Interviewer: The starting design is an 89-residue minibinder against a DUF3263 domain-containing protein.

The target is: MDGNAGAVTRTVADDLRDDERGADGLSERDRQVLAFERQWWKYAGAKEQAVRELFDMSATRYYQLLNALIDDPAALAHDPMLVKRLRRMRSSRQRARTARRLGAEA

The binder starts as: SKLSRDAFKDLVKFVVMGDPSYVEGDLTDSEKEIVRKNPETINRFLKEELLPDLIKEIRNAKSPEEAEQILEDFVNDPKNYEKLKKVLQ

Structure prediction before any mutation:
Amino acid sequence: MDGNAGAVTRTVADDLRDDERGADGLSERDRQVLAFERQWWKYAGAKEQAVRELFDMSATRYYQLLNALIDDPAALAHDPMLVKRLRRMRSSRQRARTARRLGAEA
Amino acid sequence: SKLSRDAFKDLVKFVVMGDPSYVEGDLTDSEKEIVRKNPETINRFLKEELLPDLIKEIRNAKSPEEAEQILEDFVNDPKNYEKLKKVLQ
């Protein structure tokens, strides 16, 4: 009913999440993505294929959508532990890359 | 050029987790070229020889924390890095 709030400004991230959002600010696909990520290790080694089968997406497009989703306050409200974990994993990769660059310069 | 220990860790995490940023954003240009020149060798070795037991172990984890610890222990073990390095030489 009040579905226009997310359409006022469209970004690349909003284009990736162009499904209709419910009252919680999440689309059905958003909820399915979060549920899938809650059990990521069950798909270890086969996650790219599972994403193609479940979401009809390439891994590249899927991870662009996921990165936009976990930065959305609605996703944080929906599953705070999962979203904080996913954000931490993203940040940890950046810190490891920075440490590697500093070590290589030494 | 040879793969660094950190590049090895990124390749394993890419295969296990399916996140392309491990290979698109974190590898040097030299490391990307090694991967591009040896895709069949790397893919076969990782998926058929190095990683099957790791993947099975991770899939049997009881929590995301356990899954993460299993993966970290594997990539930090220098014996696993040396195995991939030998295949690429």

How does it sit?

Designer: The structures and every shift in binding described here come from computation, not measurement. The binder covers an aromatic patch and an arginine-rich helix. Its V16, M17, I58, A61, P64 and A67 gather around target W40 and W41, while its I55 and R59 lie against the neighboring loop. Binder D10, D19 and D26 form salt bridges with target R100, R93 and R97, respectively, and binder E65 and E68 pair with target R85.

Interviewer: What happens with the binder swaps D19→Y/A61→W?

Designer: They are predicted to destabilize the complex greatly. Both sit in loops. The tyrosine trades aspartate's salt bridge with target R93 for contacts with target L86, M89 and R90. The tryptophan keeps the backbone hydrogen bond to target W41 but loses alanine's snug fit against it.

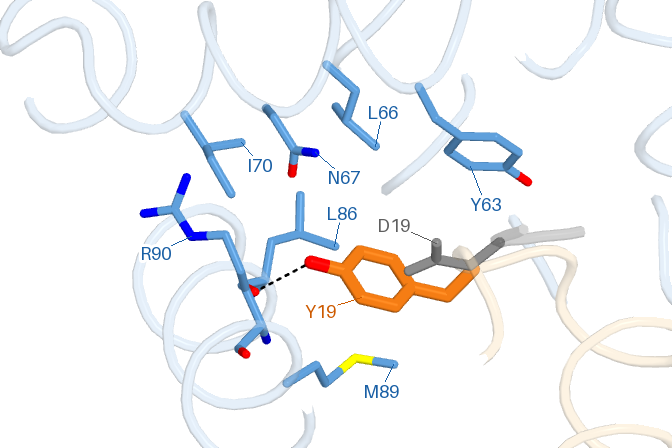
D19→Y, with the old binder overlaid on the new pose: old side chain gray, new orange, and target residues including Y63, M89 and R90 blue. Dashes in these pictures mark polar contacts in a single prediction; the text counts only contacts that most of the models share.

Interviewer: And D19→L/R59→E?

Designer: The modelled interface deteriorates sharply, and the binder shifts. Leucine cannot pair with target R93. In helix 4, glutamate gives up arginine's packing against target K42 and A44, along with its hydrogen bond to the A44 backbone.

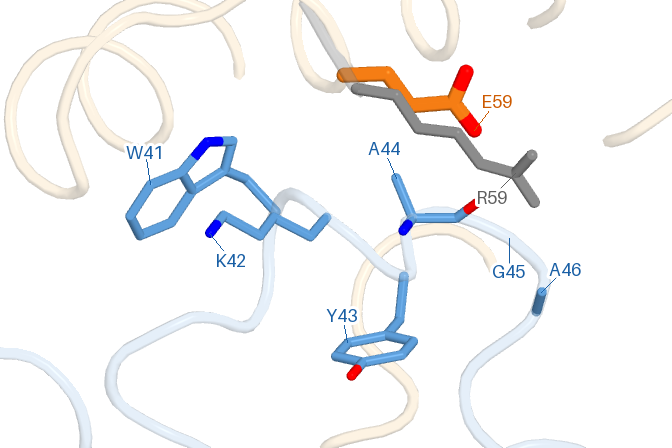
R59→E beside target W41 through A46.

Interviewer: How does R59→Q/A61→F fare?

Designer: It is predicted to bind worse. Glutamine preserves the hydrogen bond to target A44 but no longer nestles against that residue. Phenylalanine, like tryptophan earlier, loses the packing with target W41, which suggests that binder position 61 suits a small side chain.

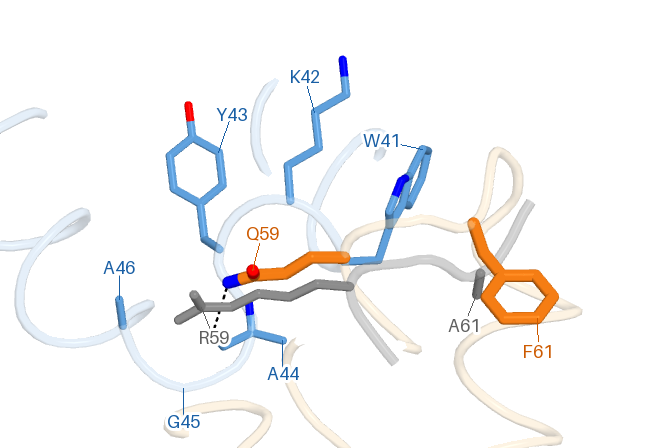
R59→Q/A61→F with target W41, K42 and A44.

Interviewer: What about D26→W/I58→M?

Designer: Predicted binding is about unchanged, so the start remains the working design. Tryptophan in helix 2 loses the salt bridge to target R97, and methionine in helix 4 loses contact with target W41. Binder S4 and E31 pick up polar interactions with target R100, which may compensate.

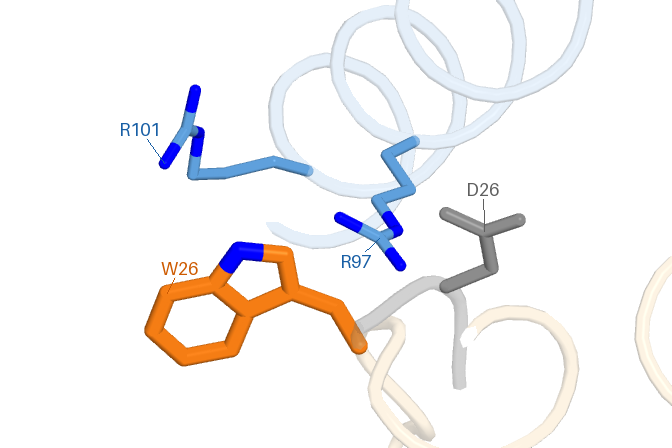
D26→W near target R97 and R101, with the old binder overlaid on the new pose.

Interviewer: Suppose the candidate is D26→W/E68→V.

Designer: That one is disfavored by the calculation. The tryptophan lies against target R93 and R97 without aspartate's charge pairing, and valine in helix 5 drops the salt bridge to target R85. Removing acids at both sites probably suits this basic helix poorly.

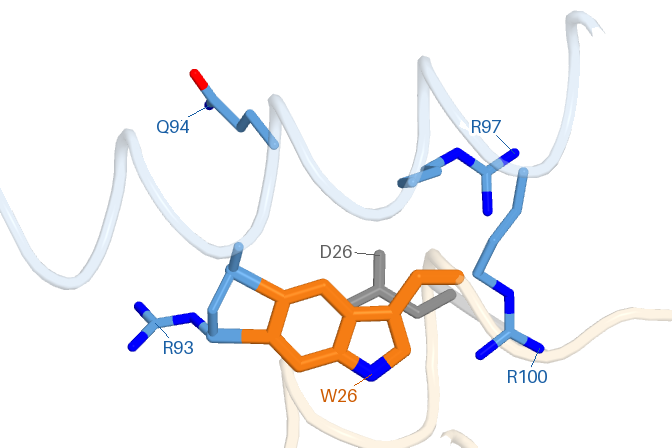
D26→W among target R93, R97 and R100.

Interviewer: What does D19→W/S21→D do?

Designer: It makes the design less likely to bind, by the model. Tryptophan only grazes target Y63, and the salt bridge to target R93 disappears. The new aspartate in helix 2 makes backbone hydrogen bonds with target R93 and R97, apparently too little to make up the difference.

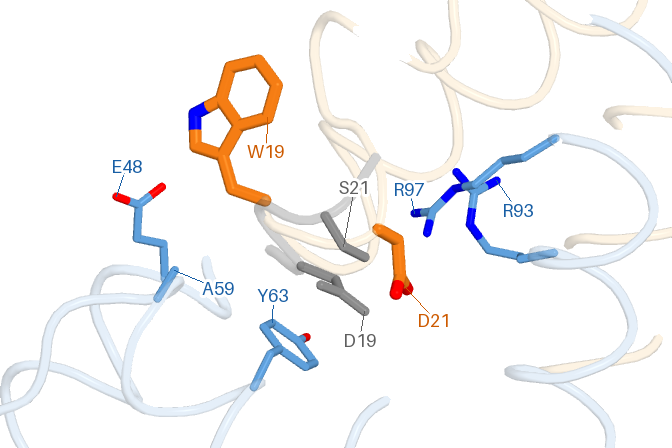
D19→W/S21→D with target Y63, R93 and R97.

Interviewer: And D19→M/R59→V?

Designer: The modelled interface deteriorates. Methionine just brushes target M89, where aspartate engaged target Y63 and R93. Valine is short and has no side-chain donor to replace arginine's hydrogen bond to target A44. Binder S21 also loses its bond to target R93.

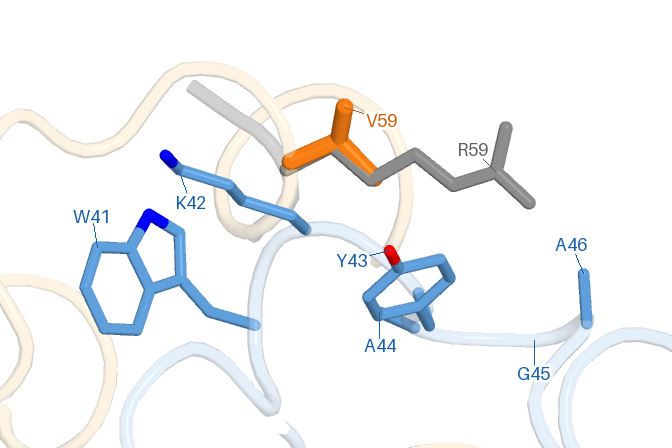
R59→V beside target W41, K42 and A44.

Interviewer: How about P20→W/A67→F?

Designer: The calculation strongly disfavors it. Proline in helix 2 rests against target A59 and Y63, whereas tryptophan finds no lasting partner. Phenylalanine in helix 5 still meets target W40 and W41, but binder I58 and A61 lose packing there, possibly through crowding.

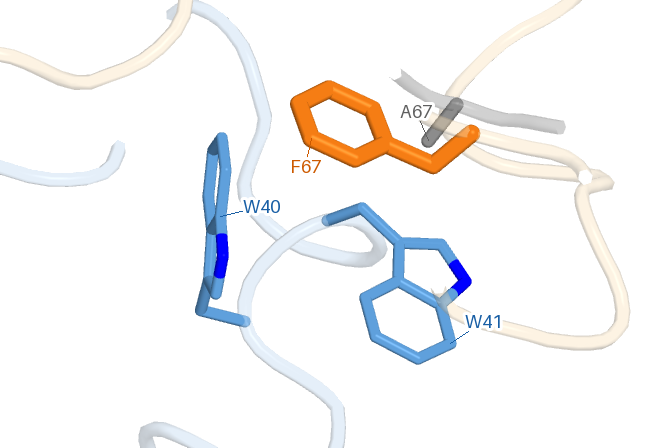
A67→F with target W40 and W41.

Interviewer: What comes of M17→E/T28→L?

Designer: This pair is predicted to stabilize the complex, and it becomes the working design. Glutamate in helix 1 loses methionine's contact with target M89 but keeps the contact with target W40 and the backbone hydrogen bond to target Y63. In the loop, leucine leans on target R101, where threonine had no steady partner. Binder G25 and D26 also gain backbone hydrogen bonds to that arginine. Leucine may help hold it in place through the arginine's nonpolar stem, though neither swap is tested alone.

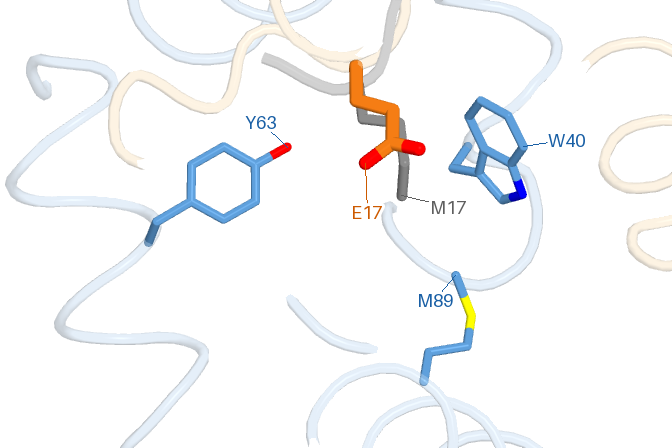
M17→E with target W40, Y63 and M89.

Interviewer: From there, what about E17→D/S63→A?

Designer: It is predicted to bind far worse. The shorter acid leaves target W40, although it gains a salt bridge to target K47 and a hydrogen bond to target Y63. Binder loop position 63 only skims target W41 either way. My inference is that reaching the W40 ring matters more than those polar gains.

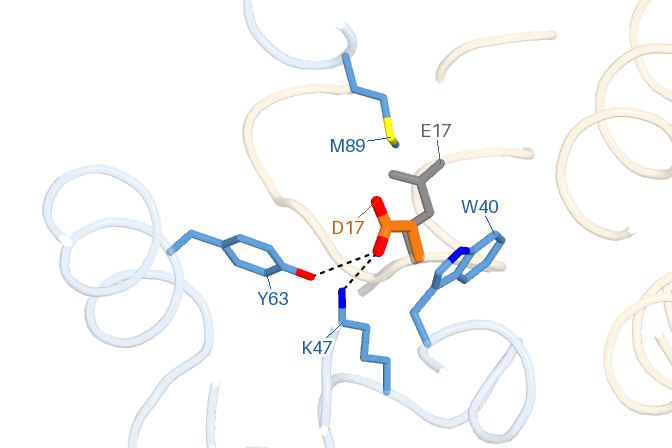
E17→D with target W40, K47 and Y63.

Interviewer: And P20→I/E68→D?

Designer: The modelled interface deteriorates badly. Isoleucine touches target Y63 in place of A59, and binder S21 loses a hydrogen bond to target R93. Aspartate retains the salt bridge to target R85, so I suspect the loss of proline's rigidity, without being able to separate the swaps.

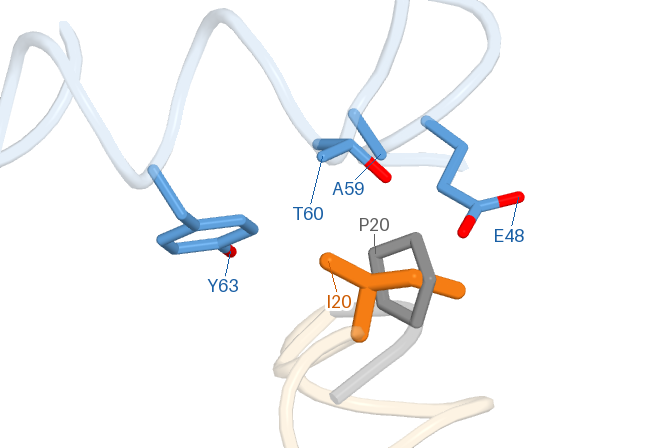
P20→I near target A59, T60 and Y63.

Interviewer: Where does K37→E/I58→V land?

Designer: It is disfavored by the calculation. Binder position 37, in helix 3, has no stable target contact before or after. Valine keeps isoleucine's contacts with target W41 and A44 and adds W40. Binder D26 loses a backbone bond to target R101, but the contacts offer no clear explanation.

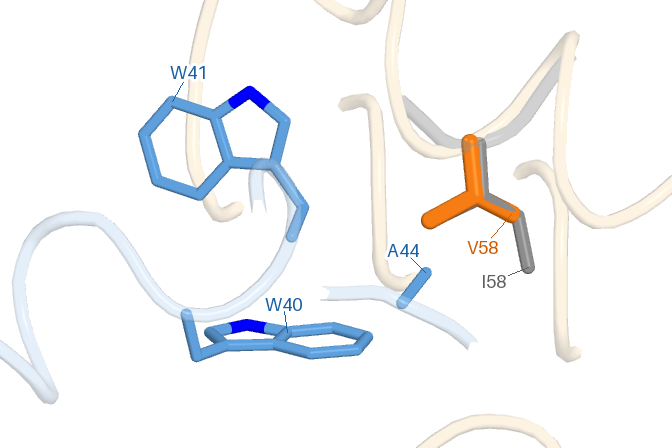
I58→V with target W40, W41 and A44.

Interviewer: What about D26→Q/R59→N?

Designer: That candidate is much less likely to bind, by the model. In the working design, binder D26 pairs with target R93 and R97, and neutral glutamine forfeits those salt bridges. Asparagine bonds to the backbone of target W41, abandoning arginine's hold on target K42 and A44.

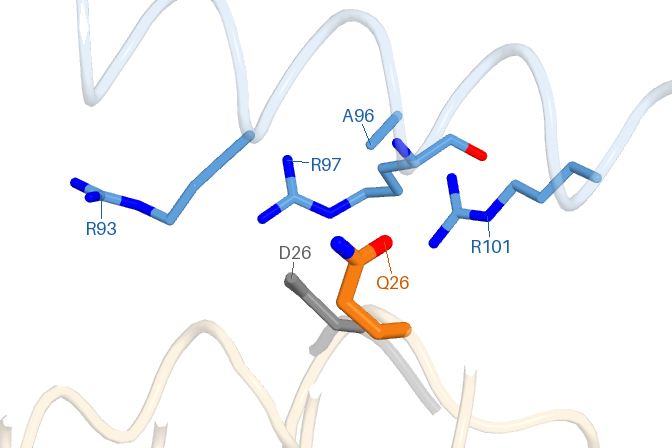
D26→Q among target R93, R97 and R101.

Interviewer: How does L28→F/E31→L do?

Designer: It is predicted to destabilize the complex. Binder L28 loses its packing against target R101, and binder E31, in helix 3, loses its salt bridge to target R100. Neither replacement settles against the target, so the added hydrophobic surface seems to go unused.

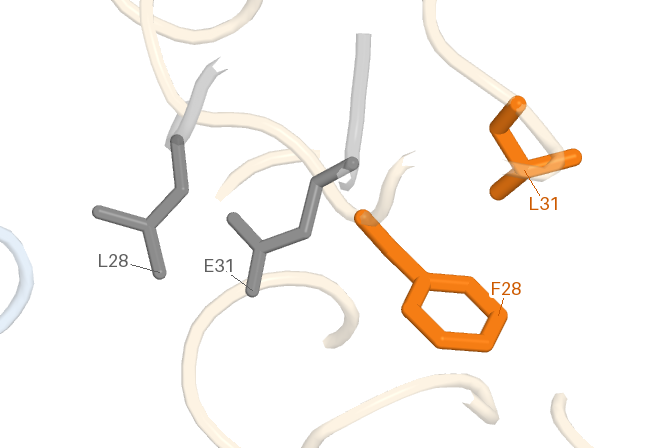
L28→F/E31→L, with the old binder overlaid on the new pose and no target residue near enough to draw.

Interviewer: And Y22→I/L28→E?

Designer: Predicted binding is far worse. Isoleucine in helix 2 still touches target R93, but neighboring binder S21 loses its hydrogen bonding there. Glutamate gives up leucine's contact with target R101 and hardly reaches target R100. Nearby arginines evidently do not guarantee an acid a partner.

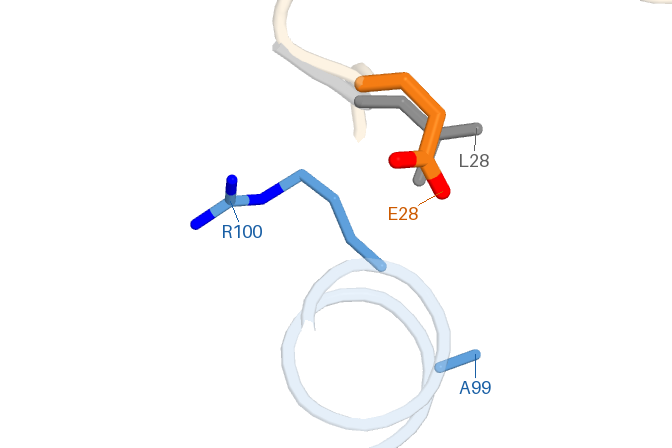
L28→E near target A99 and R100, with the old binder overlaid on the new pose.

Interviewer: What is the result for D19→W/E68→I?

Designer: It is heavily disfavored by the calculation. Tryptophan lies against target Y63, L66 and M89, and isoleucine against target R85, but the salt bridges these positions made to target R93 and R85 are gone. Nonpolar contact appears a poor substitute for charge pairing here.

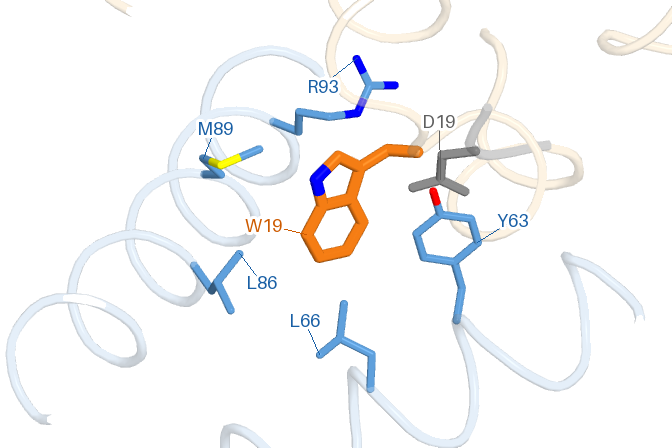
D19→W with target Y63, L66, M89 and R93.

Interviewer: And for D19→Y/Y22→L?

Designer: The complex is predicted to be much less stable. Tyrosine at binder position 19 meets target M89 instead of Y63 and R93, while leucine loses the contact that binder Y22 made with R93. Both swaps withdraw from the same arginine, which plausibly explains the drop.

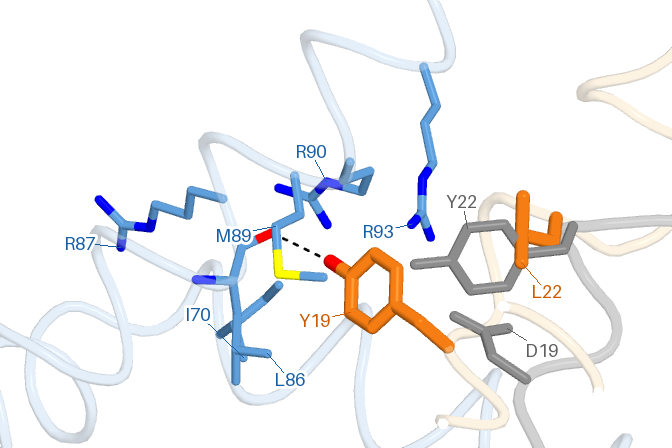
D19→Y/Y22→L near target M89, R90 and R93, with the old binder overlaid on the new pose.

Interviewer: What happens with S4→T/G25→D?

Designer: The modelled interface improves, and both swaps join the working design. Threonine, near the binder's N-terminus, only grazes target R100, as serine did. Aspartate in helix 2 keeps glycine's backbone hydrogen bond to target R101. The contacts do not explain the gain; extra negative charge near the arginines, or a less flexible helix, might contribute.

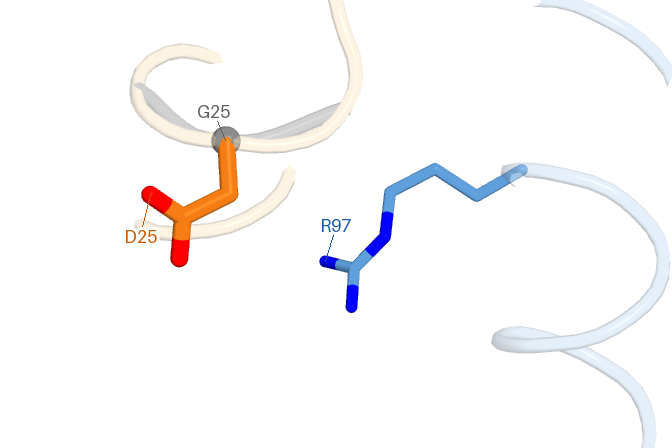
G25→D beside target R97.

Interviewer: How does P20→V/E31→R compare with that?

Designer: It is predicted to bind much worse. Valine moves the contact from target A59 to Y63, and binder S21 and Y22 let go of target R93. Arginine replaces the salt bridge to target R100 with a like charge, which probably repels it.

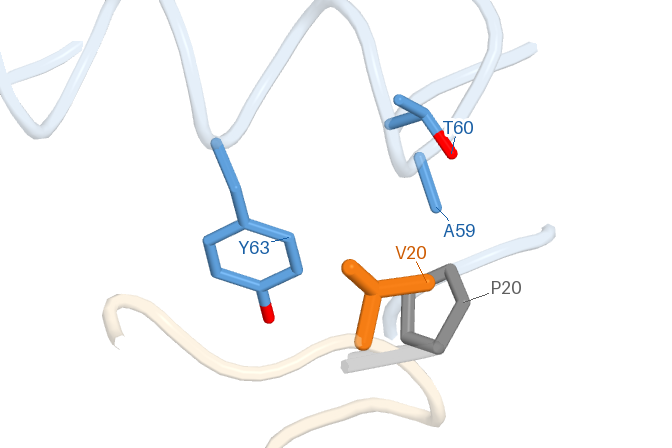
P20→V near target A59, T60 and Y63.

Interviewer: Which design comes out best overall?

Designer: The one carrying S4→T/M17→E/G25→D/T28→L. It is predicted to bind far better than the start, with a confidently modelled interface.

Its sequence is: SKLTRDAFKDLVKFVVEGDPSYVEDDLLDSEKEIVRKNPETINRFLKEELLPDLIKEIRNAKSPEEAEQILEDFVNDPKNYEKLKKVLQ

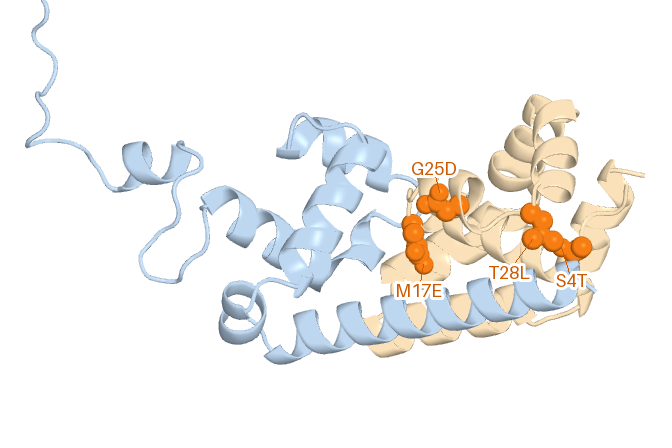
The whole final complex, with the target pale blue, the binder pale orange and the side chains that differ from the start as orange spheres.

Interviewer: So what does this target want from a binder?

Designer: Along the target's arginine-rich helix, the predictions favor well-placed acids: binder D19 and D26 for target R93 and R97, binder D10 and E31 for target R100, and glutamates in helix 5 near target R85. They also favor the combinations that bring aspartate to binder position 25 and leucine to 28, beside target R101.

Around target W40, W41 and the adjoining loop, they favor a close fit: binder V16, I55 and I58, small alanines at 61 and 67, a side chain at 17 long enough to reach target W40, and arginine at 59 for both packing and hydrogen bonding.

Swaps come in pairs, so these preferences for single positions are inferences. Still, every candidate that makes binder D19 hydrophobic, replaces binder P20, R59 or E68, or puts an aromatic ring at 61 or 67 is predicted to bind worse, and those are the changes to avoid.